Client: My target is a bacterial HipA N-terminal subdomain 1 domain-containing protein, with this sequence: MGRIANVYYQGRLAGELEEVSNVEYTFAYSESYLIDGVPISFLLPLRQEPYTSEELLPFFDNLVSEGWLQKMQSQYQNIDEHDRFGLLVSNGKDLVGAVTVEPREAEDGTEE

The starting binder is this nanobody: EVQLVESGGGLVQAGGSLRLSCVASGITLSKYLLAWYRQPPGNERDWVATIRRAGTYYADSVKGRFTVSRDNAKNTLYLQMNSLEPEDTATYYCWDFRNKIWGQGTLVTVSS

The predicted pose of the binder on its target:
């Protein structure tokens, strides 16, 4: 059960955020963005190696926390408020700051 | 018993090619986040390549020369290394982020 989201900075594709499992998250800048982009956060300096974490990476989790007043919207969306990745993606066009997040179709055949 | 077993290393002249394999036993390799690292003699372990559902990623020093791939049916991660240089001399390790295990390594020596 993996979910992938595209991450945009100022309307430009910056990279891909992936929930590999509920304890495995990764973000990587796209190759084209690394050429002349700016880091989306000081917590995520530009680098080619993917970032990995056992929880939603702090930068993205903070975007969810800053949007917590969207609790009514999450109830309408039928998303568990503890599902931080789901909250990020479902509100991805309404996040504060220059970052937007959009879901990418998860492929069939995800296995554990 | 859980193990990752690397193979395919050896002595090769500069400009040559090798294909490394990493076979899992006792576990299923993650389909989404697999990586190769290398440790030059007397130095720290360096990231080489990562394969994700979203794409493949390479350190600048190997980009265009190395290709990471996997065969889920054989539970095997591969690293195709072309145009080898003496600076590629290292013990190469595979890493499975989901299971948090390293292999024992396979030594690659590139002579000039």
């Amino acid at each position: 059960m993996g979910r992938i989201a595209n991450v945009y900075y100022q309307g430009r594709l910056a990279g891909e955020l992936e929930e590999v499992s509920n304890v495995e998250y990764t973000f990587a800048y796209s190759e084209s963005y690394l050429i002349d982009g700016v880091p989306i956060s000081f917590l995520l300096p530009l680098r080619q190696e993917p970032y990995t974490s056992e929880e939603l990476l702090p930068f993205f989790d903070n975007l969810v926390s800053e949007g917590w007043l969207q609790k009514m919207q999450s109830q309408y969306q039928n998303i568990d408020e503890h599902d931080r990745f789901g909250l990020l993606v479902s509100n991805g066009k309404d996040l504060v700051g220059a970052v937007t997040v959009e879901p990418r179709e998860a492929e069939d055949g995800t296995e554990e | 018993e859980v193990q990752l077993v690397e193979s395919g290393g050896g002595l090769v002249q500069a400009g040559g090619s090798l294909r490394l394999s990493c076979v899992a036993s006792g576990i299923t390799l993650s389909k989404y986040l697999l990586a190769w690292y290398r440790q030059p003699p007397g130095n720290e372990r360096d990231w080489v390549a990562t394969i994700r559902r979203a794409g493949t990623y390479y350190a600048d020093s190997v980009k265009g020369r190395f290709t990471v791939s996997r065969d889920n049916a054989k539970n095997t991660l591969y690293l195709q290394m072309n145009s080898l240089e003496p600076e590629d001399t290292a013990t190469y390790y595979c890493w499975d982020f989901r299971n948090k295990i390293w292999g024992q390594g396979t030594l690659v020596t590139v002579s000039s």

How does it sit?

Consultant: All the structures and binding changes here are computed, with no measurement to confirm them. The nanobody lies across glutamate-rich strands and loops. In CDR1, Tyr32 rests on target Val20. In CDR2, Arg52 forms a salt bridge with target Glu18, and Tyr57 covers target Ala28 and Pro50. In CDR3, Phe97 meets target Glu24 and Thr52, while Lys100 pairs with target Glu54. The framework also takes part, with Trp47 against the target loop from Gln48 to Pro50. Each variant is built on and compared with the best design so far, the baseline.

Client: What's the binding verdict on Arg52→Thr with Phe97→Ala?

Consultant: No real change is predicted, so neither is kept. Binder Thr52 replaces the salt bridge to target Glu18 with a hydrogen bond and gives up bonds to target Thr26 and the Glu16 backbone. Ala97 loses the ring's packing and only grazes target Glu24. Meanwhile, binder Ala54 gains contact with target Ile4 and Glu18, so gains and losses may cancel.

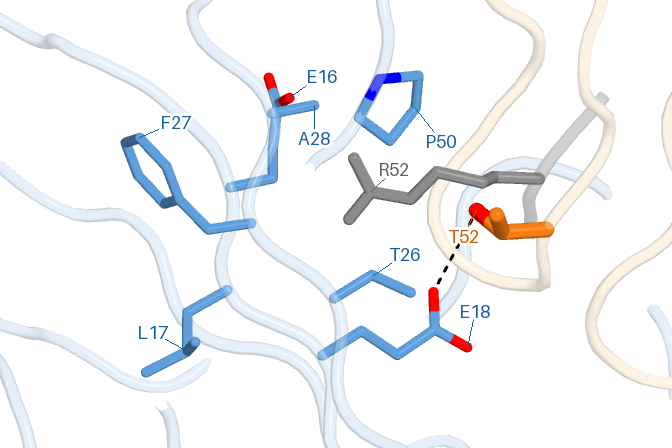
Arg52→Thr near target Glu16, Glu18 and Thr26, with the old side chain gray, the new one orange and target residues blue. These views use one predicted model apiece and draw its polar contacts as dashes; a bond that most other predictions lack is treated as absent in the text.

Client: Should Ala54→Gln bind worse than the baseline?

Consultant: Yes, it is predicted to. This CDR2 alanine lightly brushes target Glu16, Glu18 and Arg104, and with glutamine the binder has no reliable placement. A longer side chain may be hard to accommodate there.

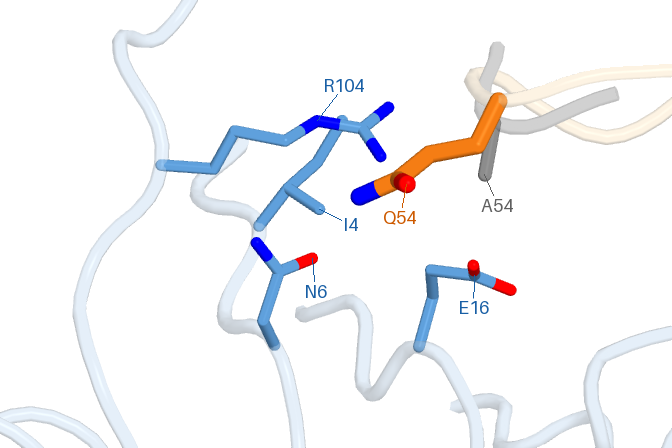
Ala54→Gln laid onto the earlier pose, near target Ile4, Glu16 and Arg104.

Client: Would Leu33→Lys be a step backward?

Consultant: Yes, predicted binding worsens. Leu33, in CDR1, just reaches target Glu24 and Thr52. Lysine might seem a natural partner for that glutamate, but no dependable complex emerges, which suggests the position prefers a nonpolar side chain.

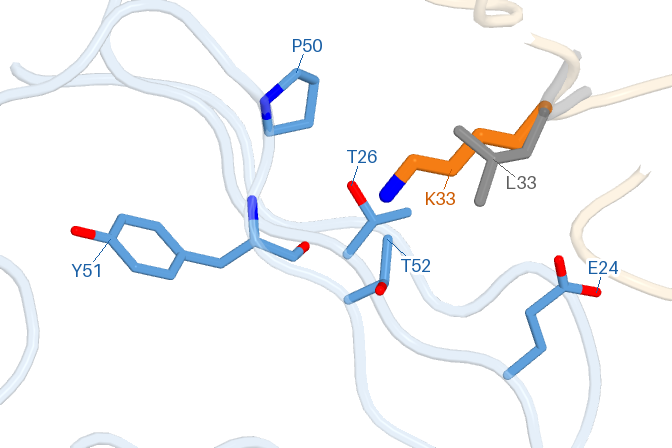
Leu33→Lys laid onto the earlier pose, near target Glu24, Thr26 and Thr52.

Client: Does Arg52→Tyr bind more tightly than the baseline?

Consultant: No, less tightly, by prediction. Tyrosine cannot reproduce arginine's salt bridge to target Glu18, and its rigid ring may fit poorly against the strands. The variant's position is too uncertain to describe new contacts.

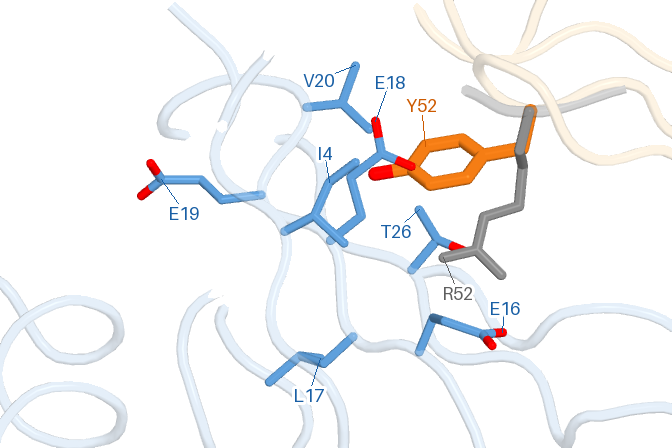
Arg52→Tyr laid onto the earlier pose, near target Glu16, Glu18 and Thr26.

Client: How does Leu33→Ile compare with the baseline?

Consultant: It probably matches it in predicted binding. Where leucine skims target Glu24 and Thr52, isoleucine settles against target Val20 and Thr26. The same nonpolar bulk in another shape seems acceptable, but the starting design remains the baseline.

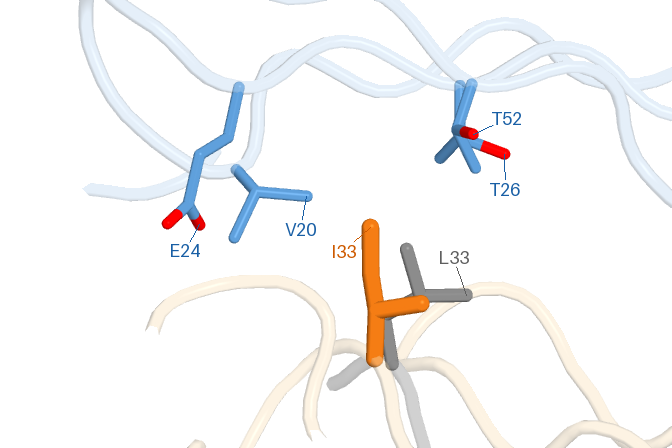
Leu33→Ile beside target Val20, Glu24, Thr26 and Thr52.

Client: What's the verdict on Arg52→Thr alone?

Consultant: Much stronger predicted binding, making this the new baseline. Threonine again trades arginine's contacts for a hydrogen bond to target Glu18, and the binder shifts. Its Ser30 now bonds to target Glu24, its Tyr37 leans on target Glu49, and its Ala54 backbone bonds to target Glu18. The shorter side chain may let the surrounding surface seat better. Since adding Phe97→Ala erased this benefit earlier, the phenylalanine appears to matter too.

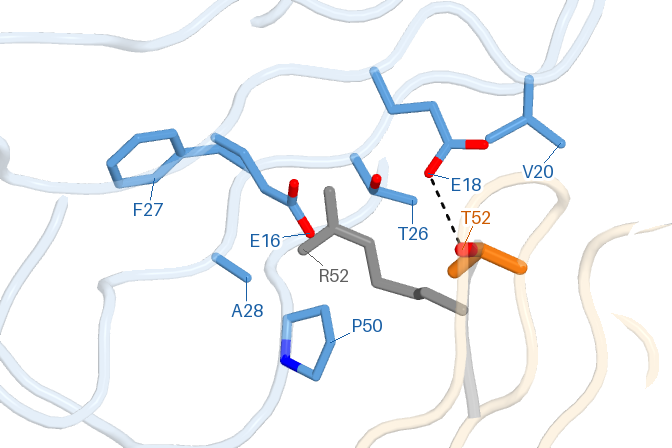
Arg52→Thr beside target Glu16, Glu18, Val20 and Thr26.

Client: Should I expect Tyr57→Asn to bind worse than this baseline?

Consultant: Yes, far worse in the prediction. The tyrosine hydrogen-bonds to target Glu16 and lies over target Ala28 and Pro50. With asparagine, no convincing arrangement is found. A small polar group is probably poor cover for that nonpolar patch.

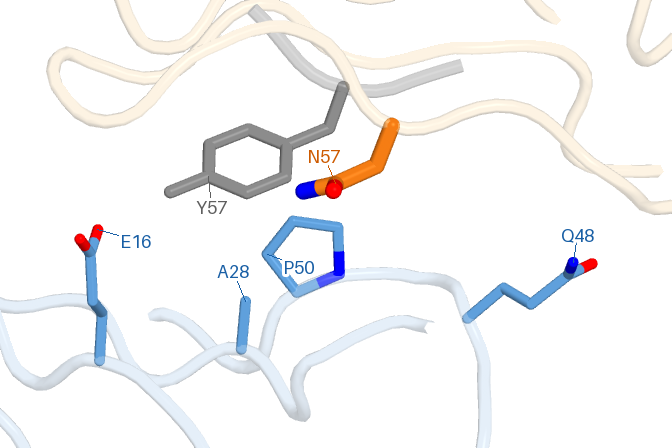
Tyr57→Asn beside target Glu16, Ala28 and Pro50.

Client: Would Leu33→Val set the binder back?

Consultant: Yes, modelled binding weakens. In this baseline, leucine rests on target Glu24 and Thr26, whereas valine meets target Val20 and Thr26. The binder shifts, its Ser30 and Arg98 lose contacts with target Glu24, and its Tyr37 loses packing against target Glu49. Valine may be too short to preserve the fit.

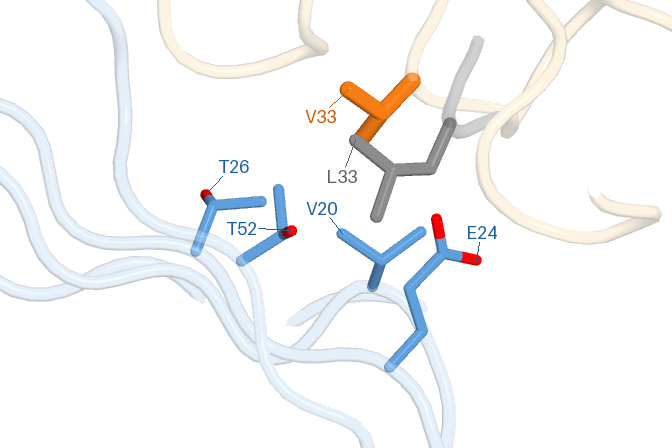
Leu33→Val beside target Val20, Glu24 and Thr26.

Client: Does Gly55→Tyr with Arg98→Tyr bind more tightly?

Consultant: No, it is expected to bind far less tightly. In the baseline, Gly55 has no steady partner and Arg98 lies against target Glu24. The variant has no trustworthy placement. Added bulk in CDR2 or lost positive charge in CDR3 could be responsible, but the pair cannot tell us which.

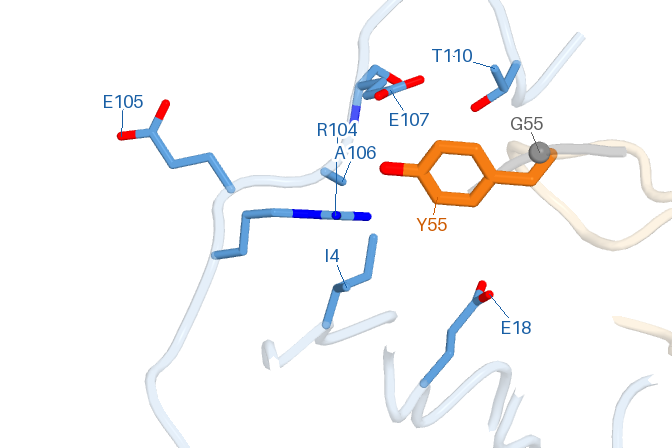
Gly55→Tyr laid onto the earlier pose, near target Ile4, Glu18 and Arg104.

Client: How would you evaluate Phe97→His?

Consultant: It probably underperforms the baseline in predicted binding. Both rings touch target Thr52, and binder Lys31 even gains contact with target Glu112, so the contacts don't explain the drop. The more hydrophobic ring may simply suit this spot.

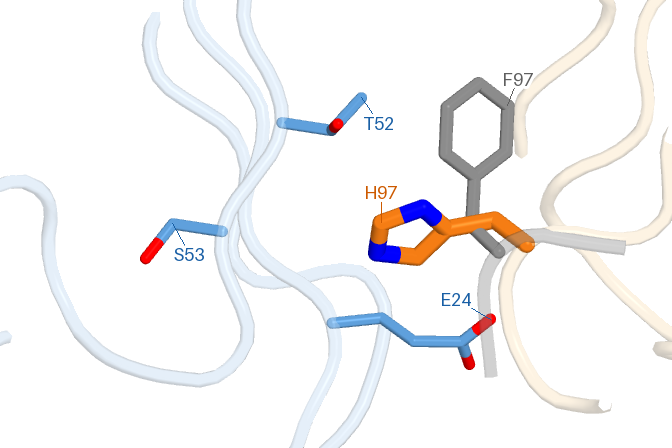
Phe97→His beside target Glu24, Thr52 and Ser53.

Client: What's the binding verdict on Tyr57→Leu?

Consultant: Essentially no predicted change, so tyrosine stays. Leucine keeps contact with target Pro50 but not with Ala28 or Glu16. Elsewhere, binder Phe97 gains packing against target Ser53 and Glu54, while binder Ser30 loses its bond to target Glu24. Set beside asparagine, this suggests that nonpolar coverage matters more here than the hydrogen bond.

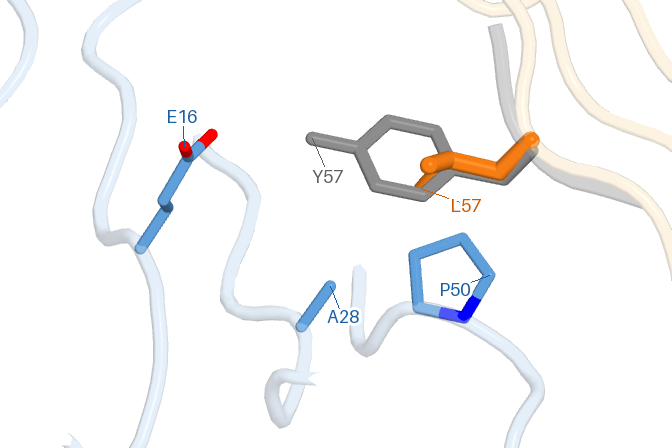
Tyr57→Leu beside target Glu16, Ala28 and Pro50.

Client: Should the binder's Thr52→Asn variant bind worse?

Consultant: Yes, predicted binding is far worse. The hydrogen bond to target Glu18 disappears and the nanobody docks differently, with asparagine touching target Ile35 and bonding to the backbone of target Leu34 and Gly37. Being small and polar is apparently not enough to hold the original site.

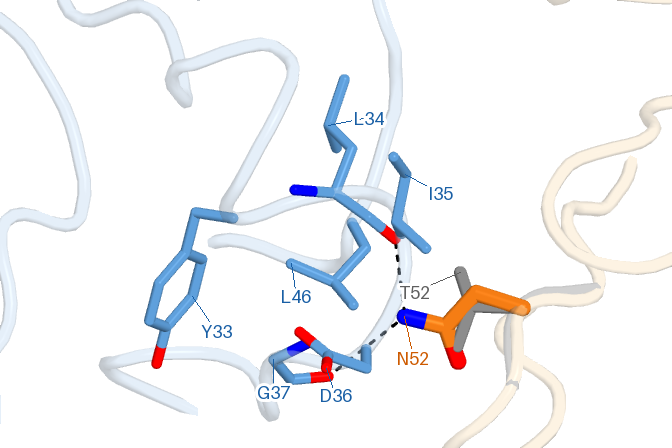
Thr52→Asn with the old binder laid onto the new pose, near target Leu34, Ile35 and Gly37.

Client: Would Arg53→Trp be a step backward?

Consultant: Yes, a large one in predicted binding. Baseline Arg53 lies against target Met1 and Gly2, and its backbone bonds to target Glu18. Tryptophan leaves the complex poorly defined, perhaps because a bulky neutral ring suits this acidic surface less than a flexible positive chain.

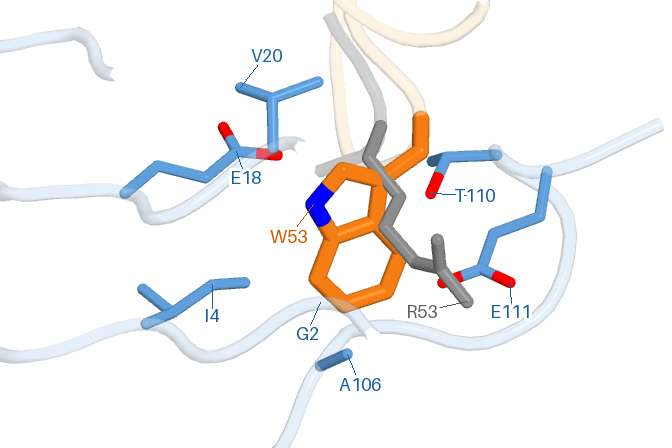
Arg53→Trp laid onto the earlier pose, near target Gly2, Ile4 and Glu18.

Client: Does Thr52→His make the binder hold more tightly?

Consultant: No, much less tightly, as modelled. No clear docking emerges, so nothing can be said to replace threonine's bond to target Glu18. With arginine, tyrosine and asparagine also trailing, threonine's compact branched shape and hydroxyl look like the useful combination.

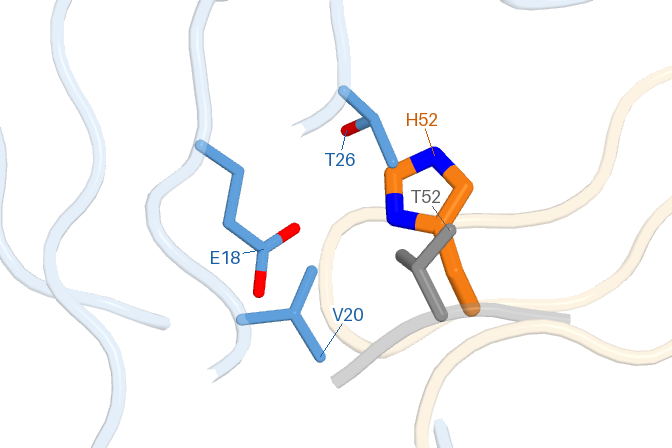
Thr52→His beside target Glu18, Val20 and Thr26.

Client: How does Ala54→Pro measure up against the baseline?

Consultant: It probably falls far short in predicted binding. Proline still touches target Ile4 and lies against target Glu18, but it lacks the backbone NH that lets alanine donate a hydrogen bond to that glutamate. Binder Ser30 and Leu33 also lose contacts with target Glu24. The missing bond and a stiffer loop are plausible causes.

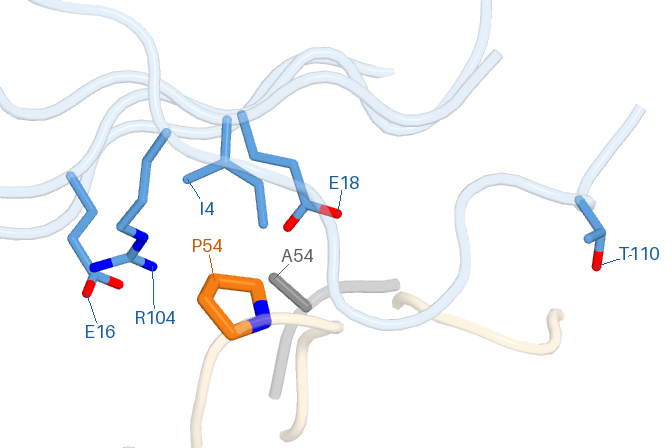
Ala54→Pro beside target Ile4, Glu16 and Glu18.

Client: What's the verdict on Gly55→Arg?

Consultant: Favorable: binding is predicted to strengthen, and this becomes the baseline. Where glycine had no lasting contact, arginine forms a salt bridge with target Glu16. Binder Tyr57 gives up its bond to that glutamate, and binder Leu33 gains contact with target Thr52. The new charge pair seems to outweigh any repulsion from nearby target Arg104.

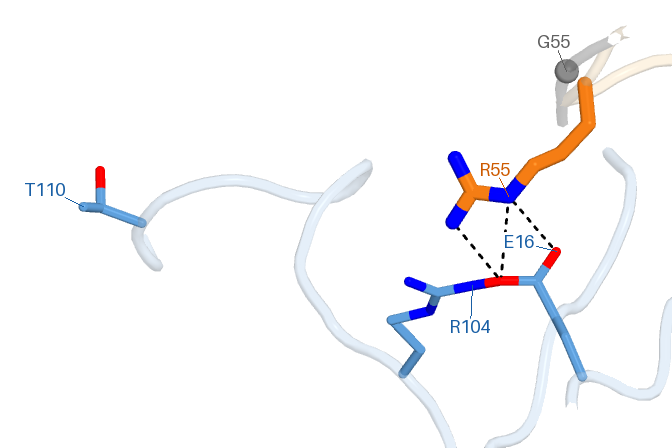
Gly55→Arg beside target Glu16, Arg104 and Thr110.

Client: Should Leu29→Arg with Ser30→Gln bind worse than that?

Consultant: No, it is predicted to bind better, and both mutations join the baseline. Neither new side chain holds a steady contact, and serine's bond to target Glu24 is lost. However, the backbones of binder Tyr32 and Leu33 now bond to that glutamate, and binder Ile51 meets target Thr110. The benefit may come indirectly from how CDR1 settles, and neither mutation can be credited alone.

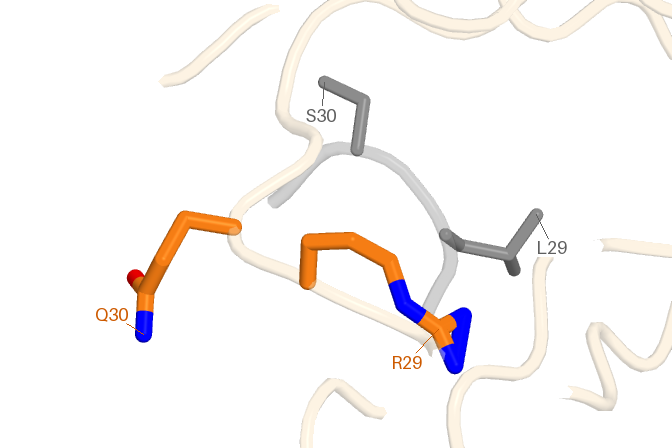
Leu29→Arg and Ser30→Gln with the old binder laid onto the new pose and no target residue close enough to draw.

Client: Would Leu33→Tyr with Ala54→Arg be a step backward?

Consultant: Yes, predicted binding worsens sharply. Tyr33 bonds to the backbone of target Pro50, but binder positions 32 and 33 lose their backbone bonds to target Glu24. Arg54 gains a salt bridge with target Glu16, yet sits near target Arg104 and loses the backbone bond to target Glu18. The new contacts seem not to repay those lost, though either mutation could be responsible.

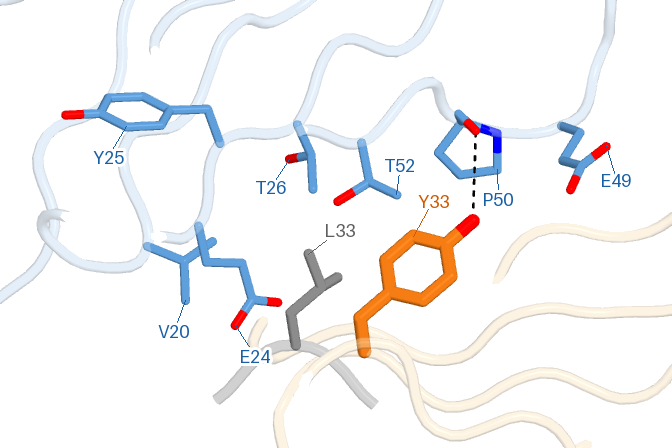
Leu33→Tyr beside target Glu24, Thr26, Pro50 and Thr52.

Client: Which design comes out best overall?

Consultant: The one carrying Leu29→Arg, Ser30→Gln, Arg52→Thr and Gly55→Arg, which is predicted to bind far better than the start. Its sequence is: EVQLVESGGGLVQAGGSLRLSCVASGITRQKYLLAWYRQPPGNERDWVATITRARTYYADSVKGRFTVSRDNAKNTLYLQMNSLEPEDTATYYCWDFRNKIWGQGTLVTVSS

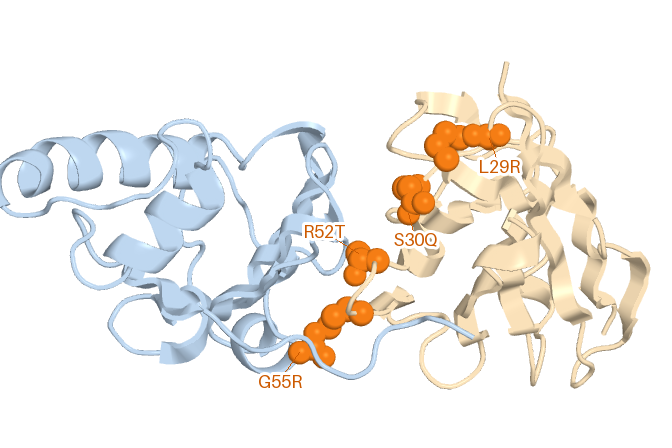
The final complex, with the target pale blue, the binder pale orange and the side chains that differ from the start as orange spheres.

Client: So what does this target want from a binder?

Consultant: The predictions favor a close fit to its acidic strands, partly through the binder's backbone. In CDR2, that means threonine at 52 bonding to target Glu18, alanine at 54 offering its backbone to the same residue, and arginine at 55 reaching target Glu16. Arginine is also preferred to tryptophan at 53. In CDR1, Arg29 and Gln30 are favored as a pair, alongside backbone bonds from positions 32 and 33 to target Glu24.

They also favor nonpolar coverage: leucine at binder position 33 over target Thr26, with isoleucine comparable in the starting design, tyrosine or leucine at 57 over target Pro50, and phenylalanine at 97 against target Thr52. Binder Tyr37, Trp47 and Asp60 hold the target's Gln48 to Pro50 loop, while binder Lys63 and Lys100 pair with target Glu31 and Glu54, though no variant tests those positions.

The predictions argue against replacing the binder's Thr52, putting proline or a long side chain at 54, shortening or charging 33, or placing smaller polar residues at 57 and 97. Even on this acidic surface, positive charge appears to help only where it leaves the surrounding fit intact.